# Substitutions in a minibinder against a Streptomyces beta/gamma crystallin

The target was a beta/gamma crystallin from Streptomyces, possibly a single domain of the protein.

Target sequence: MNIRRKLAAAAMTAGLVAGGVAMAGPADATVTWVGCPVKPGYIQVNSNTHPPFCYTGSGEGWANIDSTTSVQSAGPWGHIVDLHSGVRYAYGSYTTTSMPYVWTDRVDLFQ

Starting binder sequence: QHIPTTKKELEEKIEEIRLLLHELFLIANSLGEPDARAFASALGNRHSALVDKYKANKDDPKARKRVGKALVALRKAVKIAIKILRAQQ

All structures and binding effects described here were predicted by computation, and none was measured in an experiment.

## Helices 3 and 2

Round 1 introduced Leu74→Phe into the starting binder, which was the initial reference, and the variant was predicted to bind more weakly. Both side chains, on helix 3, only grazed target Leu16, so the contacts did not explain the loss. Leu74 was kept.

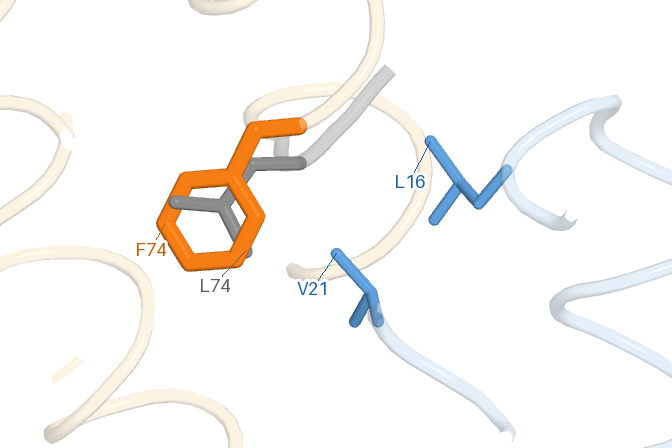
Leu74→Phe near target Leu16 and Val21, with the old side chain in gray, the new one in orange and target residues in blue. Throughout, dashed lines are the polar contacts of just the one model drawn; the text counts only contacts that most of the models share.

In round 2, Arg37→Glu on helix 2 was inferior by the score. Arginine had rested against target Trp33 and Val34, whereas glutamate only brushed target Lys39. The binder shifted, and its Arg18 lost contact with target Leu83 and a backbone hydrogen bond to target Asn64. The long arginine side chain may have helped set the binder's position, and it stayed.

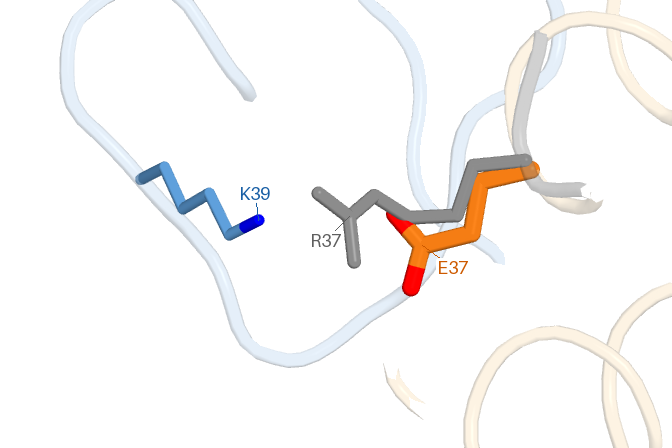
Arg37→Glu with target Lys39, the old binder superimposed on the new pose.

## Helix 1 and the surface around target Trp33 and Asn64

Asn29→Asp, in round 3, was predicted to impair binding greatly and was discarded. Both residues lay against target Trp33 and Phe53, but only asparagine hydrogen-bonded to the backbone of target Pro52. Aspartate has no donor for a backbone carbonyl, and its negative charge was probably costly beside the aromatic rings.

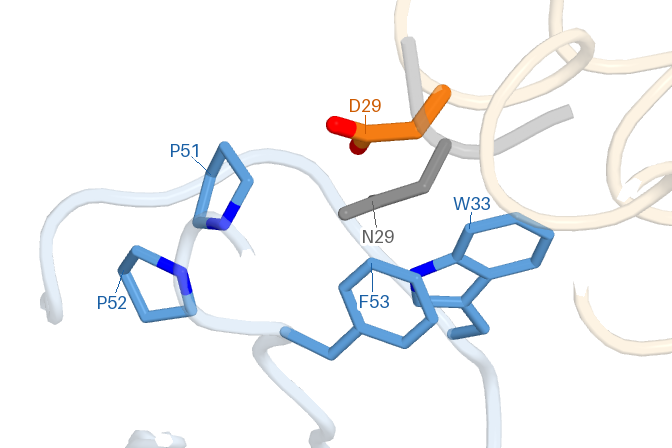
Asn29→Asp among target Trp33, Pro51, Pro52 and Phe53.

Round 4 tested Arg18→Tyr, and the modelled interaction became much stronger. Tyrosine preserved the contact with target Leu83 and the backbone hydrogen bond to target Asn64. It gave up arginine's other bond to Asn64, but lay against target Trp62 and Asn64 and hydrogen-bonded to target Asp105. A flat ring with a polar tip seemed to suit this partly hydrophobic, partly polar patch. The Tyr18 variant became the reference.

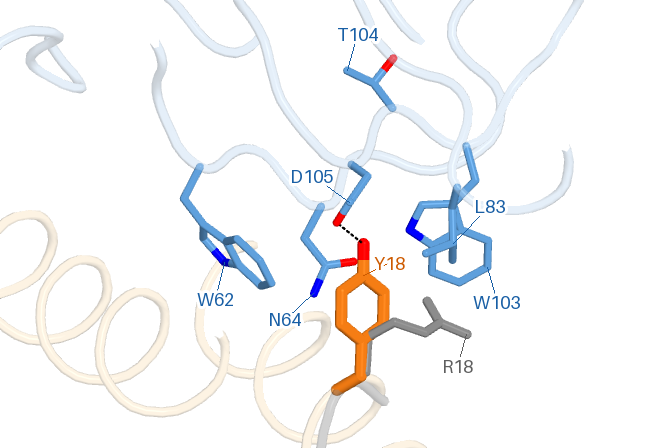
Arg18→Tyr with target Trp62, Asn64, Leu83, Trp103 and Asp105.

With Arg37→Phe in round 5, the design was far inferior by the score. Arginine had contacted target Trp33 and Val34 and hydrogen-bonded to the Trp33 backbone. The variant could not be placed reliably on the target, so its contacts were unknown. Like glutamate, phenylalanine lacks arginine's reach and side-chain donors, which may account for both losses. Arg37 was retained.

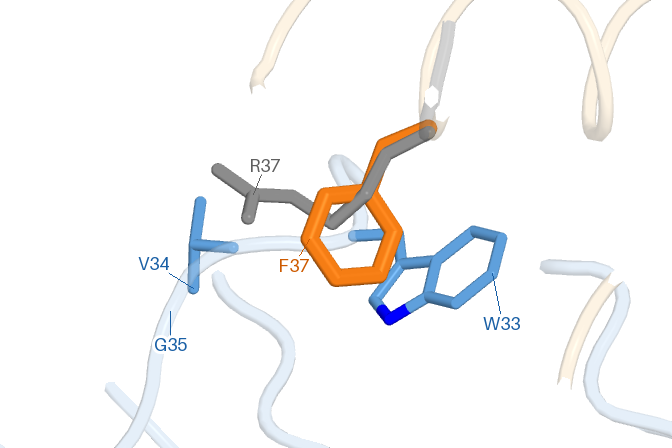
Arg37→Phe near target Trp33, Val34 and Gly35, the variant superimposed on the earlier design's pose.

The Tyr18→Trp variant of round 6 was predicted to bind much more weakly. Tryptophan still met target Asn64 and Leu83, but lost the contact with target Trp62 and the hydrogen bonds to target Asn64 and Asp105. An aromatic ring alone was apparently insufficient, and the larger indole could not stand in for the phenol. Tyr18 remained.

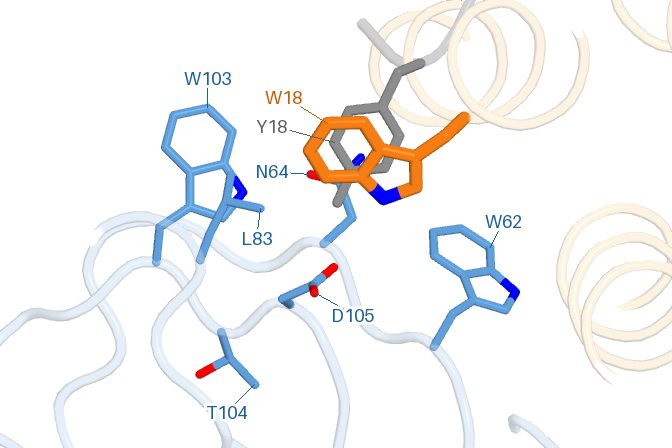
Tyr18→Trp with target Trp62, Asn64, Leu83 and Asp105.

Round 7 brought Phe25→Lys, which was predicted to improve binding. Phenylalanine had sat among target Trp33, Phe53, Trp62, Ala63 and Asn64. Lysine kept most of that packing, reached target Ile65, and hydrogen-bonded to target Tyr55 and the Ala63 backbone. Its methylene chain could plausibly cover the aromatic walls while its amine found polar partners that a phenyl ring could not use. Lys25 joined Tyr18 in the reference.

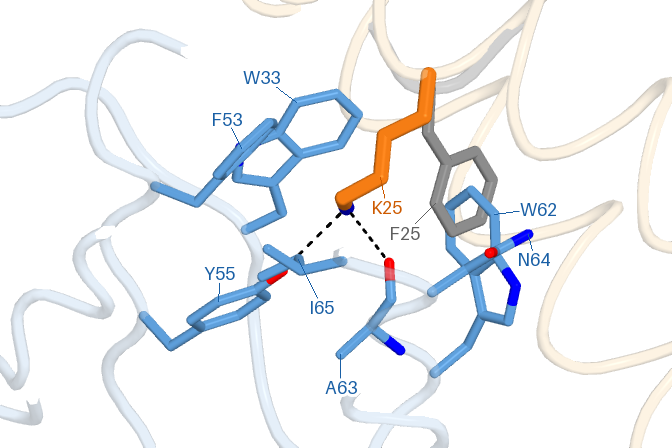
Phe25→Lys among target Trp33, Phe53, Tyr55, Trp62, Ala63 and Ile65.

## The aromatic pocket and the outlying contacts

In round 8, Leu85→Gln on helix 3 left predicted binding about the same. Leucine had nestled against Ile3 and Leu7 of the target's N-terminal helix, while glutamine hardly reached them. This hydrophobic contact seemed to contribute little, and the reference kept Leu85.

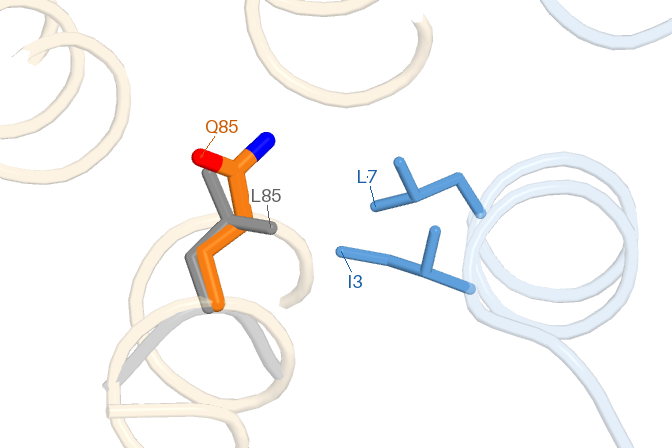
Leu85→Gln beside target Ile3 and Leu7.

The modelled interaction became much weaker with Lys25→Trp in round 9. Tryptophan touched target Trp33, Phe53 and Trp62, but lost the contact with target Ile65 and the hydrogen bonds to target Tyr55 and Ala63. On the binder's helix 2, Ala40 and Asn45 also lost their interactions with target Trp62. The bulky ring probably fitted the pocket poorly and disturbed the neighbouring helix. Lys25 stayed.

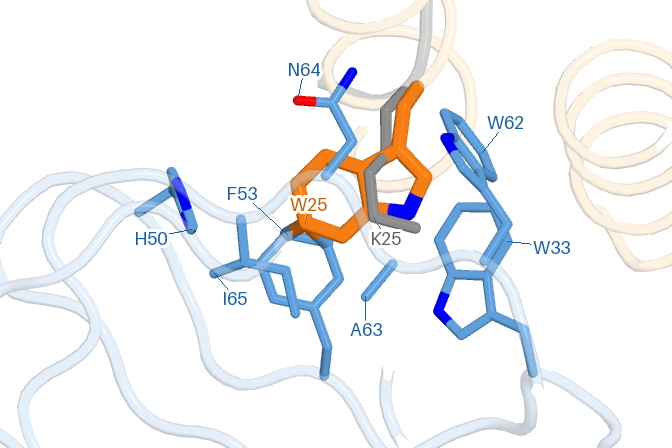
Lys25→Trp with target Trp33, Phe53, Trp62, Ala63 and Ile65.

Asp52→Ser on helix 2, in round 10, was level with the reference by the score and was not adopted. Aspartate had formed a salt bridge with target Arg106, whereas serine made no lasting contact. Binder Ser48 exchanged its backbone hydrogen bond to Arg106 for another hydrogen bond to the same residue. Either that compensated or the bridge was worth little.

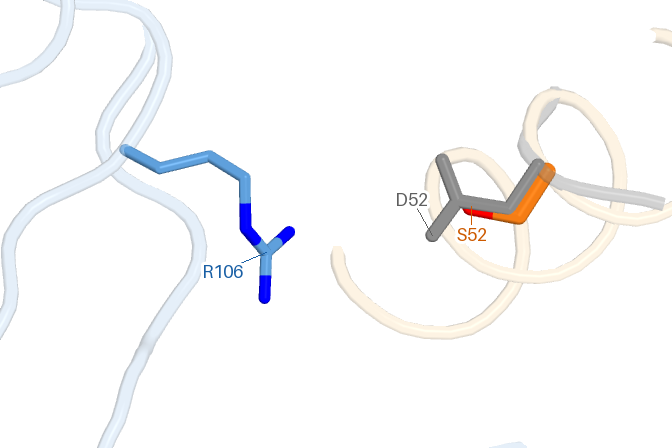
Asp52→Ser near target Arg106.

Round 11 tested Asn29→His, and the variant was predicted to bind more tightly. In this reference, asparagine touched target Trp33 and Phe53 without its earlier bond to target Pro52. Histidine kept those contacts, added target Pro51, and hydrogen-bonded to the backbones of Pro51 and Pro52. Imidazole offers both a flat packing surface and a donor, which would also fit the loss seen with aspartate. His29 was carried forward with Tyr18 and Lys25.

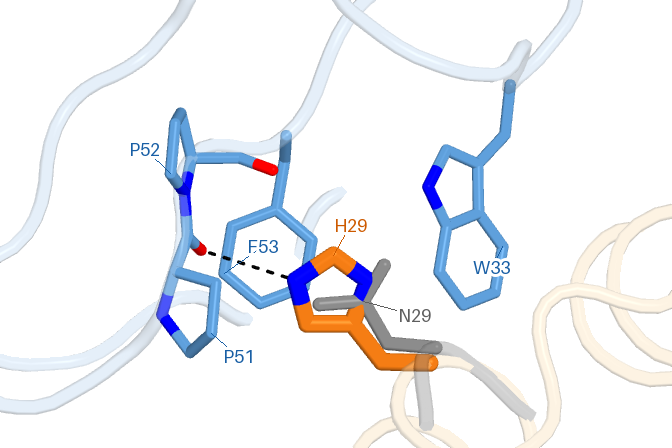
Asn29→His among target Trp33, Pro51, Pro52 and Phe53.

In round 12, Lys25→Gln was predicted to impair binding and was dropped. Glutamine kept the packing against target Trp33, Phe53 and Trp62, and hydrogen-bonded to target Asn64 and the Ala63 backbone. However, it missed target Tyr55 and Ile65, and binder Tyr18 lost its bond to target Asp105. A shorter, neutral side chain apparently did only part of lysine's job.

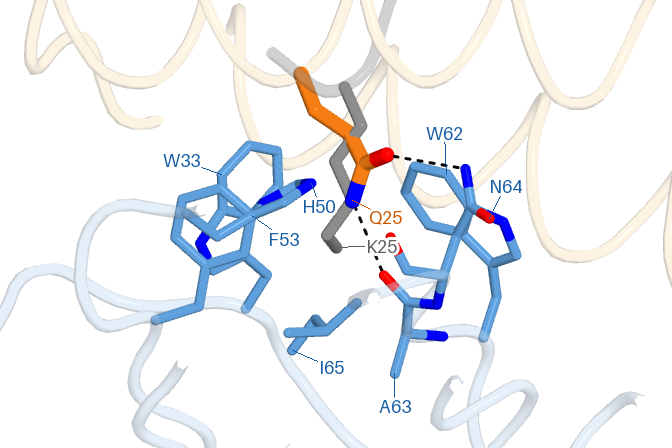
Lys25→Gln with target Trp33, Phe53, Trp62, Ala63, Asn64 and Ile65.

Tyr18→Ala, in round 13, was far inferior by the score. Alanine retained the backbone hydrogen bond to target Asn64 and a contact with target Trp103, but tyrosine's side-chain interactions with target Asn64, Leu83 and Asp105 disappeared. Binder His22 also lost its hold on target Asn64, Asp66 and Trp103, suggesting that the ring helped position that neighbour. Tyr18 was kept.

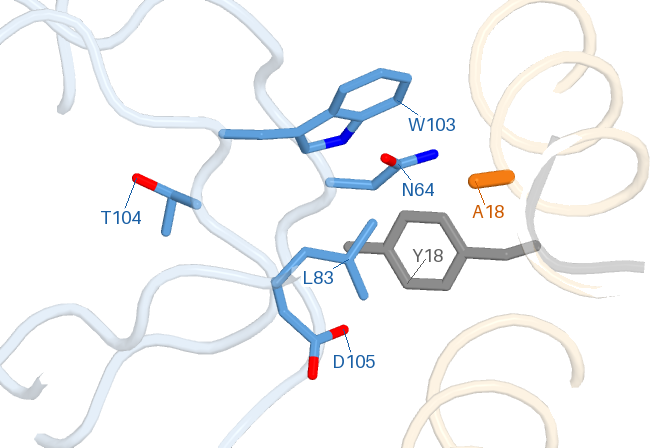
Tyr18→Ala with target Asn64, Leu83, Trp103 and Asp105.

Round 14 introduced Lys25→Arg, and the modelled interaction weakened sharply. Arginine preserved the positive charge and the bonds to target Tyr55 and Ala63, and even added a bond to the backbone of target Trp62. Yet it no longer lay against target Asn64 and Ile65, and binder His29 lost its bonds to target Pro51 and Pro52. The broad guanidinium group may have changed how helix 1 sat, so charge and hydrogen bonding seemed insufficient without lysine's slim shape. The reference was unchanged.

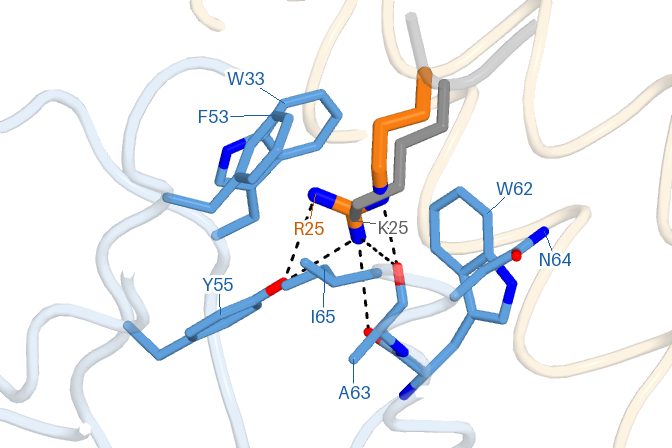
Lys25→Arg among target Trp33, Phe53, Tyr55, Trp62, Ala63, Asn64 and Ile65.

## Helix 2 against target Arg106 and Trp62

In round 15, Asp52→Phe made no appreciable difference to predicted binding, and Asp52 stayed. The salt bridge to target Arg106 vanished, phenylalanine found no stable partner, and binder Ser48 again switched its bond to Arg106. With small and large replacements both tolerated, the bridge appeared dispensable.

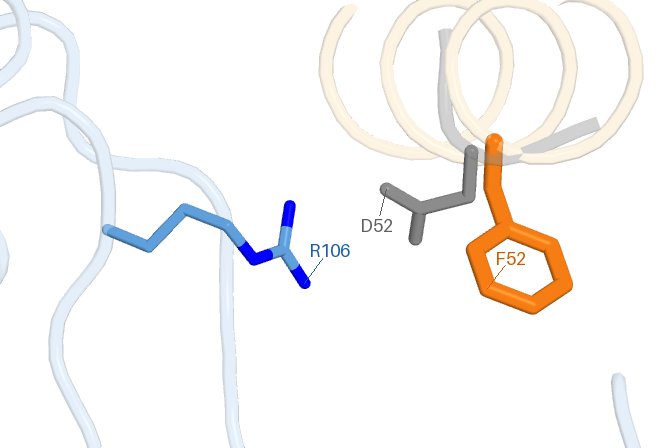
Asp52→Phe near target Arg106.

Ala40→Val, in round 16, was comparable to the reference by the score and was not taken up. Alanine had touched target Trp62, and valine also reached target Trp33. Meanwhile, binder Lys25 lost contact with target Asn64 and Ile65, which may have offset the added packing.

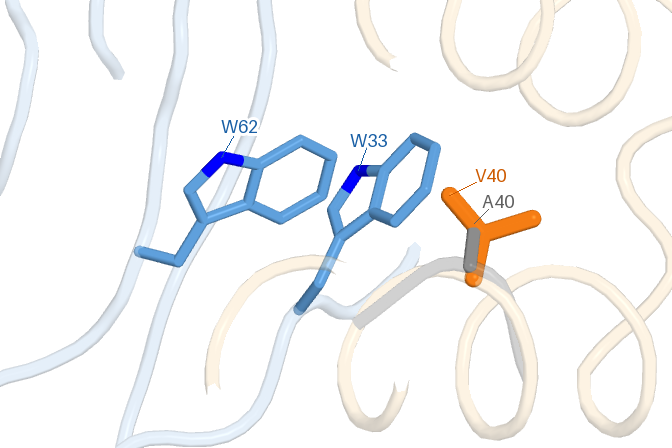
Ala40→Val beside target Trp33 and Trp62.

## The interface as a whole

The best design was the reference from round 11, combining Arg18→Tyr, Phe25→Lys and Asn29→His. It was far superior to the starting binder by the score, and its interface was predicted with confidence.

Final binder sequence: QHIPTTKKELEEKIEEIYLLLHELKLIAHSLGEPDARAFASALGNRHSALVDKYKANKDDPKARKRVGKALVALRKAVKIAIKILRAQQ

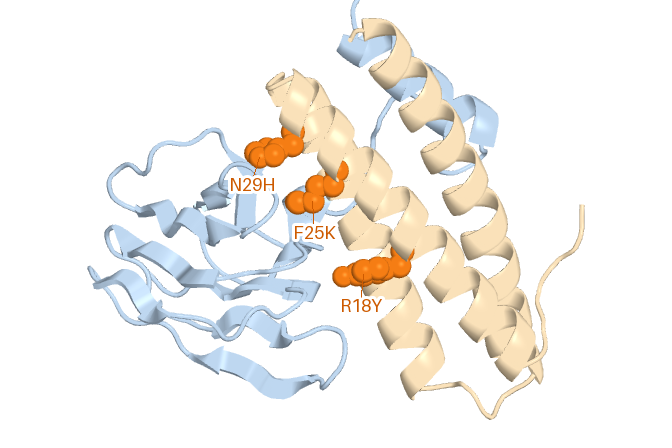
The final complex, with the target in pale blue, the binder in pale orange and the side chains that differ from the start as orange spheres.

The predictions favored an interface carried by binder positions 18, 25 and 29 on helix 1, each combining packing with hydrogen bonding. At 18, they favored tyrosine, which lay against target Leu83 and bonded to target Asn64 and Asp105, over arginine, tryptophan or alanine. At 25, they favored a slender lysine that passed between the target's aromatic rings to reach its Tyr55, Ala63 and Ile65. Aromatic residues, glutamine and even arginine were inferior there. At 29, they favored histidine, a ring able to donate to the backbone of target Pro51 and Pro52, and strongly disfavored aspartate.

Elsewhere on the binder, the predictions favored keeping Arg37 against target Trp33 and Val34, avoiding glutamate or phenylalanine there, and avoiding phenylalanine at 74. Binder positions 40, 52 and 85 tolerated the substitutions tried, with no predicted gain in binding.